The target is a formiminotransferase N-terminal subdomain domain-containing protein from Pentapetalae, a large group of flowering plants. Its binding site is mostly a surface of beta strands, mixing nonpolar and polar side chains and bordered by loops and a helix.

Target sequence: MLKQMLACSKVYVSESRNRAALEAIERAAKLFPEAPVVNKFEDVTYNRVGYTLVSEMGESPSSCPLKNAVLEMVKAAFQAIDLQMHCGSHPRLGVVDHICFHPLAGVSLDHVAGTAKSLAADVGSGLQGLCL

Starting 93-residue minibinder: MDLFDYEYEGRSVRKVLEKDDGTTLFAIRMKETGLVLLVLREPDGEVFVLAFIDPDGEFYEVDEDSPYTLEEVLAAAGFEDEDELAEFLRRFQ

Computed backbone of the complex, before any changes:
Amino acid sequence: MLKQMLACSKVYVSESRNRAALEAIERAAKLFPEAPVVNKFEDVTYNRVGYTLVSEMGESPSSCPLKNAVLEMVKAAFQAIDLQMHCGSHPRLGVVDHICFHPLAGVSLDHVAGTAKSLAADVGSGLQGLCL
Amino acid sequence: MDLFDYEYEGRSVRKVLEKDDGTTLFAIRMKETGLVLLVLREPDGEVFVLAFIDPDGEFYEVDEDSPYTLEEVLAAAGFEDEDELAEFLRRFQ
């Protein structure tokens, strides 16, 4: 029986050609060695990149490395898009269009759903501070 | 972005997480197909395939709501069974 508490996240970015934005997102992820990126899927046909991250789940929701890494990736994406002045072509949610969380070991779907809800709250708070 | 540390027998291998007790999470990418296995190895050497990522980047847990069995996943990665996977991983402390 596994004792480990592990989860993963998939972050989809609707950009495959803006290298500066992708590099900024990847640099943000690297700030969190506790939640490493294990896969990068590039879909040039659909102009999309998918990142898969994994981490141990913290005992406290506030100390979740996976959430923190994904949050910083989202922030980096929004900042990079503002710097590129892309709002004219794509005024929607910027370049991050889908975020998923999945259990890997020792955690329930309810646990990862709680993490996703916490992330959504943090994203909403951070973005409103920028008057988006 | 450099995601993998070792290459051996047509596969790229990375220790993703390693605990103090020796428990290690590996990511193993099949170079020809792009399939990635997430494999947990306990200190006694026993391995567990937790999930895989298909060549299109889709994530699947093994033995839950997955459309694939463990045997199918191992075969796609070129392993006959978990014992062969464990032997492969033995070269990576």

All structures and binding outcomes here are computed, not measured. Each round changes three binder residues in the parent, the best design so far, so an outcome belongs to the changes together.

## Round 1: positions 4, 27 and 57

Once F4R, A27T and G57A are introduced, the binder is predicted to bind more weakly. Thr27 settles against the target's Val38, and Ala57 reaches its Phe41. However, the binder's nearby Met1 and Leu3 lose packing, perhaps because charged Arg4 unsettles their loop. The parent stays.

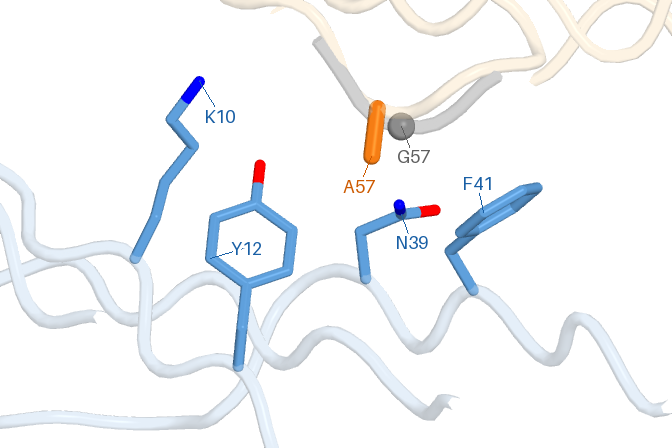
G57A near target Lys10, Tyr12, Asn39 and Phe41, with the old side chain gray, the new one orange and target residues blue. In every panel, a dashed line is a polar contact in that particular model; the discussion ignores those that don't recur across predictions.

## Round 2: positions 16, 17 and 42

The V16I, L17E, E42D variant's predicted affinity decreases. Leu17, on the binder's second strand, lay against target Pro36 and Ser55. Glu17 gives that up and puts negative charge near target Glu56, a likely repulsion. Ile16 adds a contact with target Val54, but the set is dropped.

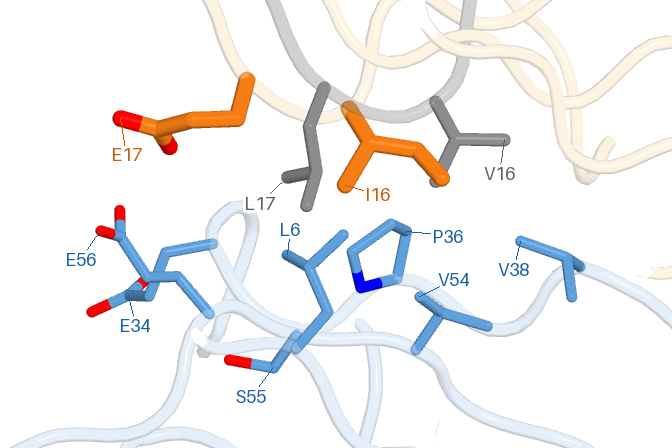
V16I and L17E near target Pro36, Val38, Val54 and Glu56.

## Round 3: positions 4, 27 and 38

Bottom line on F4M, A27H and L38P: much poorer predicted binding. No reliable complex emerges. In the parent, Leu38 on the fourth strand bridges target Val38 and Leu104. Proline lacks both that reach and a backbone NH for strand pairing, making it a plausible culprit.

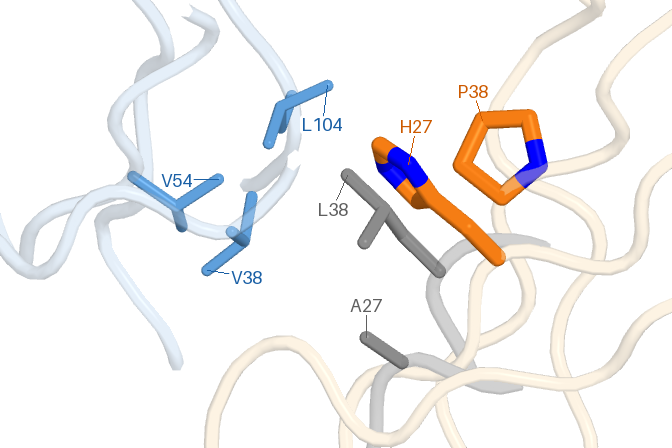
L38P and A27H near target Val38, Val54 and Leu104.

## Round 4: positions 19, 42 and 48

With K19D, E42T and F48H, the modelled binder is neither tighter nor weaker. Asp19 loses lysine's contacts with target Gln4 and Glu56, and His48 leaves target Leu2. These edge contacts appear dispensable, but without a gain the parent stays.

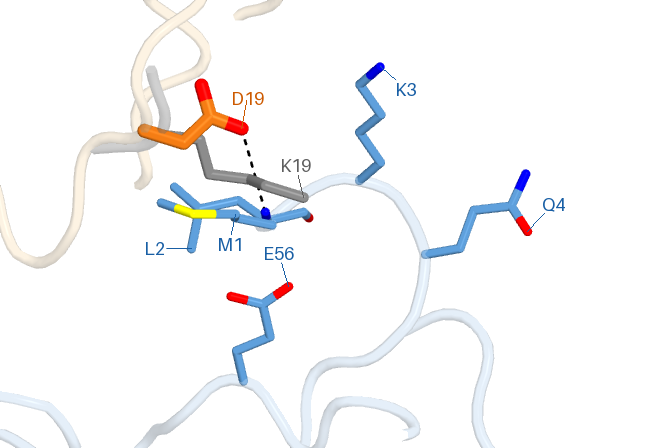
K19D near target Leu2, Gln4 and Glu56.

## Round 5: positions 17, 50 and 61

Computed affinity falls for the L17M, L50R, E61D variant. Met17 keeps leucine's partners and adds target Val54. Arg50 trades packing against target Leu104 and Ala105 for a backbone hydrogen bond, while the shorter Asp61 only grazes target Pro103. The looser fit along this stretch may explain the loss.

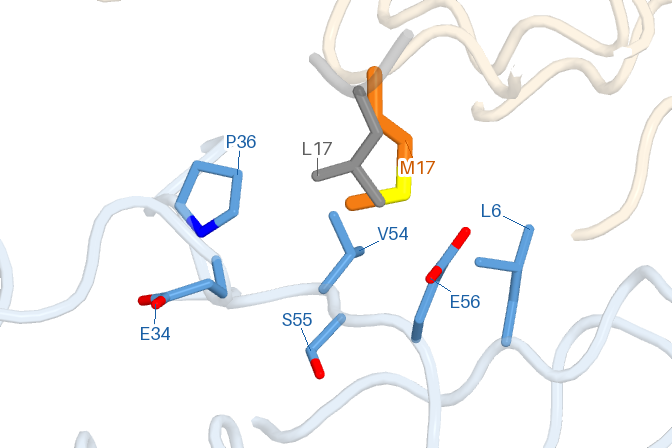
L17M near target Pro36, Val54, Ser55 and Glu56.

## Round 6: positions 16, 48 and 61

The verdict on V16Q, F48M and E61Y is much poorer predicted binding. The binder docks differently, and none of the new residues holds a steady contact. Val16 had rested on target Pro36 and Val38, a nonpolar patch that probably suits glutamine's amide poorly.

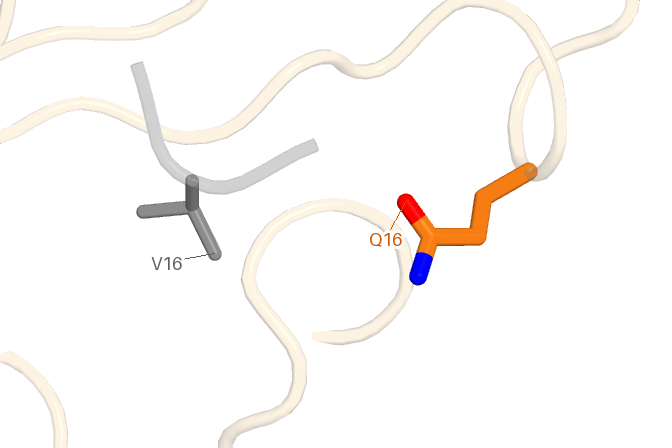
V16Q, with the parent overlaid on the variant.

## Round 7: positions 40, 50 and 53

Once L40K, L50Y and I53Y are introduced, the binder becomes far weaker in the model. Lys40 merely brushes the target's N-terminus, where leucine had packed. Tyr50 swaps target Leu104 for Leu6, and Tyr53 leaves target Thr52 for Val38. Two bulky rings on the fifth strand may disturb the fit, since binder Leu17 and Lys19 also lose contacts.

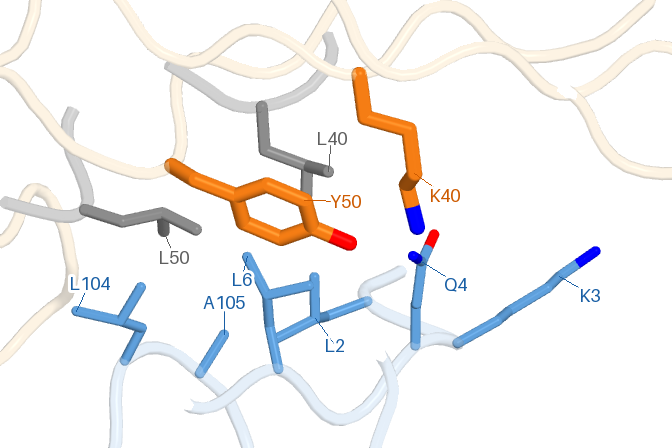
L50Y and L40K near target Leu2, Gln4, Leu6, Leu104 and Ala105.

## Round 8: positions 17, 23 and 61

The L17A, T23D, E61N variant's expected affinity drops. Asp23 gains a salt bridge with target Lys3, and Asn61 hydrogen-bonds to the backbone of target Pro103. But Ala17 is too short to reach leucine's partners, and binder Arg14 and Leu25 lose their holds on target Val37 and Val54. The new polar bonds apparently cannot compensate.

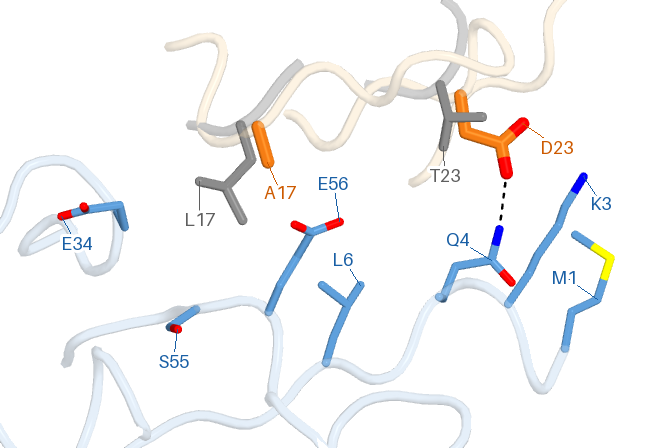
L17A and T23D near target Lys3, Gln4, Ser55 and Glu56.

## Round 9: positions 14, 56 and 57

Bottom line on R14I, D56I and G57V: a large predicted loss. Ile14 cannot make arginine's hydrogen bond to the target's Val37 backbone. Ile56 and Val57 lose hold of target Phe41 and Lys10, respectively, and the binder shifts. Branched side chains may fit badly where the binder's loop enters its sixth strand.

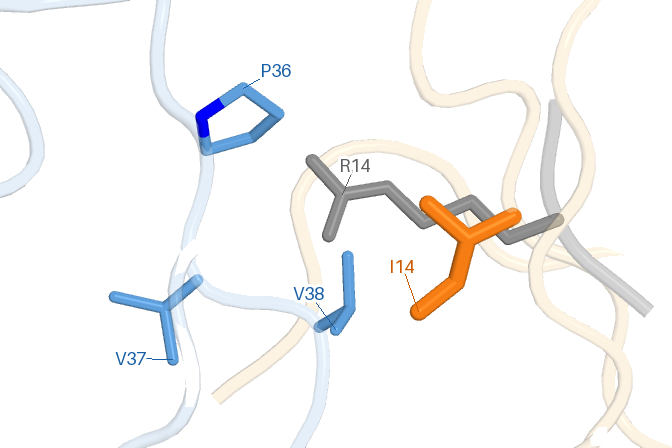
R14I near target Pro36, Val37 and Val38.

## Round 10: positions 14, 38 and 42

With R14H, L38S and E42Y, the binder is predicted to be much weaker. The model finds no convincing placement, so the new contacts are unknown. Small, polar serine would leave target Val38 and Leu104 poorly covered, which fits the earlier result with proline.

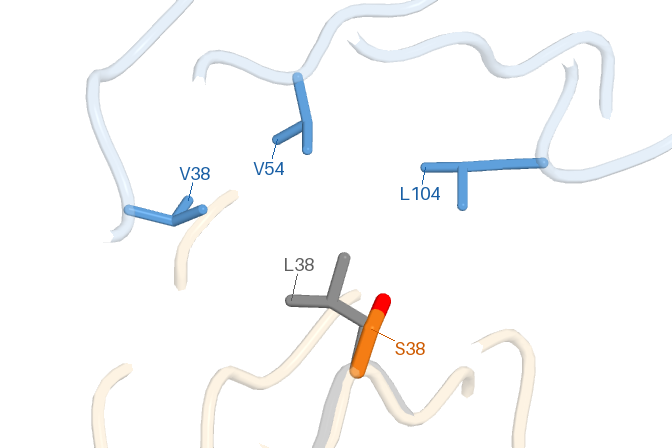
L38S, overlaid on the parent's pose, near target Val38, Val54 and Leu104.

## Round 11: positions 1, 25 and 27

Modelled affinity falls sharply for the M1G, L25E, A27V variant. The complex is too uncertain to interpret. Judging from the parent, glycine removes a side chain resting on target Glu26 and Val37, while Glu25 would push a charge against nonpolar target Val54.

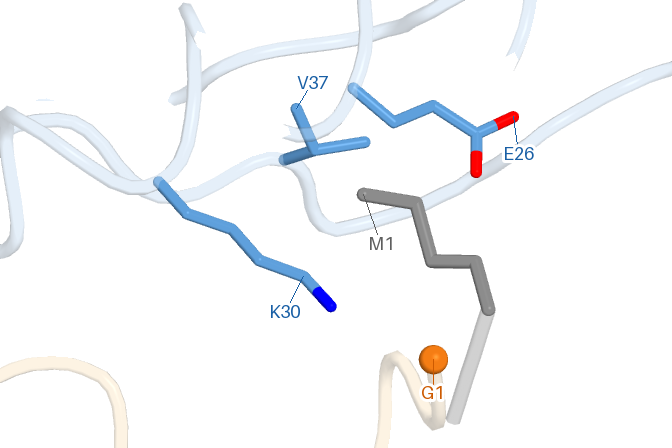
M1G near target Glu26, Lys30 and Val37.

## Round 12: positions 18, 59 and 61

The verdict on E18V, F59Y and E61Q is improved predicted binding. Tyr59 keeps phenylalanine's packing on target Cys8, His102 and Leu104 and adds a hydrogen bond to the Pro103 backbone. Gln61 stays against target Pro103 and bonds to the Leu104 backbone. Val18 makes no steady contact, and binder Gly57 loses its bond to target Lys10. Adding bonds while preserving packing probably explains the gain. This variant becomes the parent.

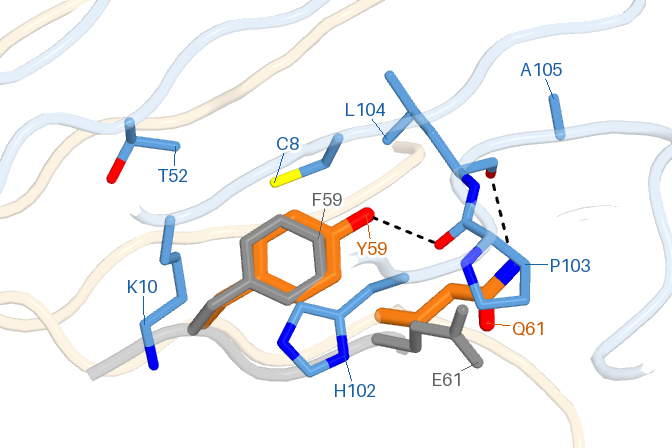
F59Y and E61Q near target Cys8, His102, Pro103 and Leu104.

## Round 13: positions 19, 56 and 57

Once K19N, D56M and G57T are introduced, the binder is expected to be far weaker. Thr57 gains backbone hydrogen bonds and packs against target Tyr12 and Phe41. Yet binder Glu58 loses its salt bridge to target Lys10, Gln61 loses its new bond, and Asn19 gives up lysine's salt bridge to target Glu56. Enlarging position 57 may displace the sixth strand. The parent stays.

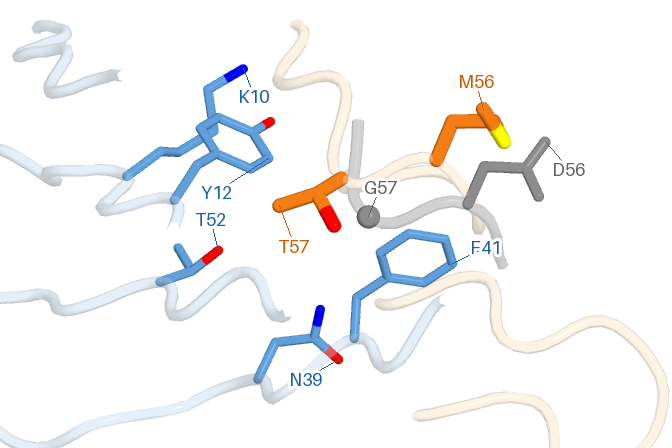
G57T and D56M near target Lys10, Tyr12 and Phe41.

## Round 14: positions 1, 3 and 25

The M1Q, L3I, L25P variant's predicted affinity decreases greatly. No dependable binding arrangement appears. The binder's Met1 and Leu3 had both covered target Val37, and proline may distort the third strand, but these effects cannot be separated.

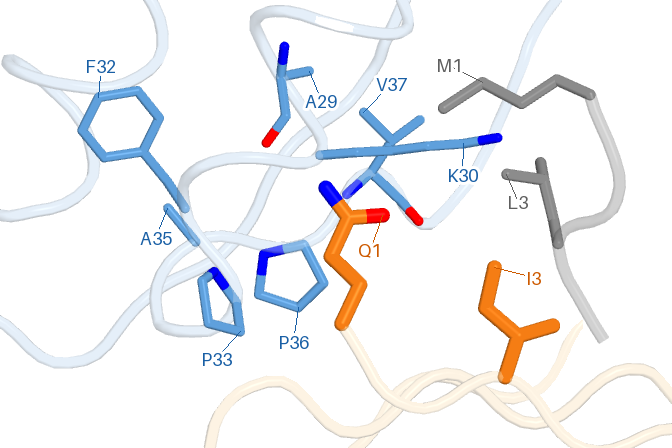
M1Q and L3I, overlaid on the parent's pose, near target Lys30, Pro36 and Val37.

## Round 15: positions 14, 19 and 50

Bottom line on R14Q, K19L and L50K: improved predicted binding. Gln14 keeps the bond to the target's Val37 backbone. Leu19 still packs on target Gln4 and Glu56, without lysine's polar bonds. Lys50 preserves packing on target Leu104 and Ala105, presumably through its hydrocarbon stem.

Elsewhere in the binder, Leu3, Leu25 and Arg29 gain contacts with target Val38, Leu104 and Asn39, respectively, while Phe48, Asp56 and Tyr59 each lose one. The benefit may come from this resettling. The variant becomes the parent.

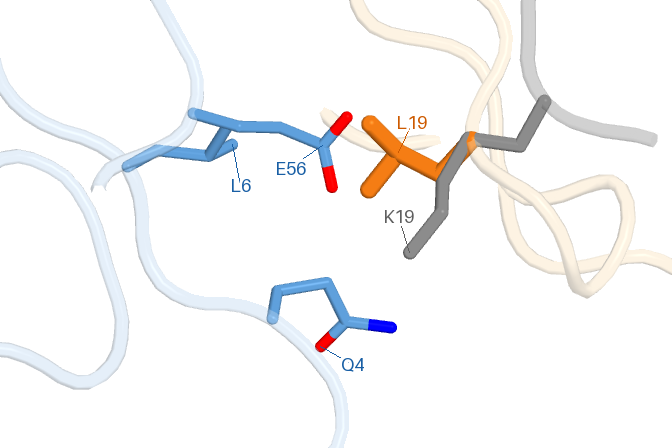
K19L near target Gln4, Leu6 and Glu56.

## Round 16: positions 36, 51 and 56

With V36T, A51I and D56K, the binder becomes much weaker in the prediction. Thr36 still only skims target Asn39, and Lys56 reaches target Phe41. Ile51 now presses on target Leu104, but binder Leu25 and Leu38 lose that residue, suggesting that the larger side chain crowds them out. The parent stays.

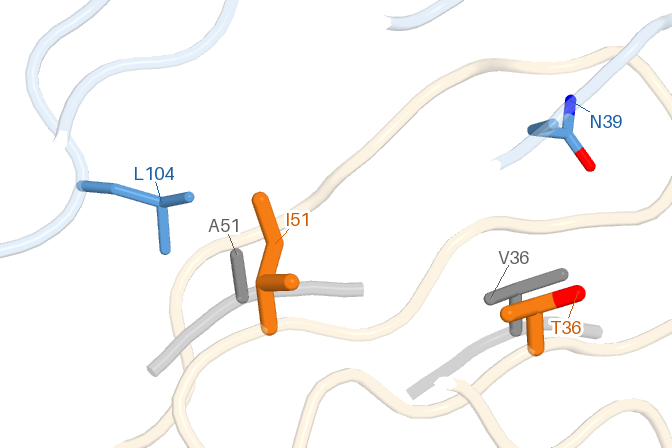
A51I and V36T near target Asn39 and Leu104.

## What the target favors

The best design comes from round 15 and carries R14Q, E18V, K19L, L50K, F59Y and E61Q. It is predicted to bind far better than the starting design, with a confidently modelled interface.

Its sequence: MDLFDYEYEGRSVQKVLVLDDGTTLFAIRMKETGLVLLVLREPDGEVFVKAFIDPDGEYYQVDEDSPYTLEEVLAAAGFEDEDELAEFLRRFQ

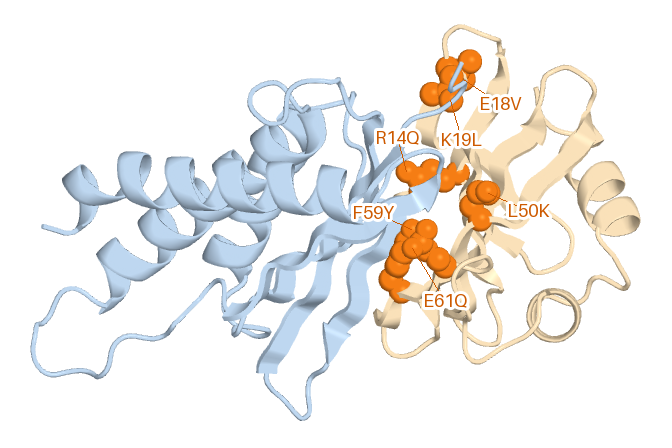
The final complex, with the target pale blue, the binder pale orange and side chains that differ from the start as orange spheres.

The predictions favor nonpolar cover over the target's Pro36, Val37, Val38, Val54 and Leu104. The binder supplies it with Met1, Leu3, Val16 and leucines at 17, 25 and 38, helped by Lys50, while Ile53 rests on target Asn39 and Thr52.

Around that patch, they favor polar groups that bond without sacrificing packing. Binder Gln14 and Tyr59 reach the target's backbone at Val37 and Pro103, and Gln61 lies against Pro103. Binder Arg29 and Glu58 pair with target Asn39 and Lys10. Position 19 appears not to need a positive charge.

Although no change was tested alone, the predictions argue against proline or polar replacements for the binder's central leucines, an acid at 17, and bulk at 51 or 57. A new contact seems worth having only if the surrounding fit survives.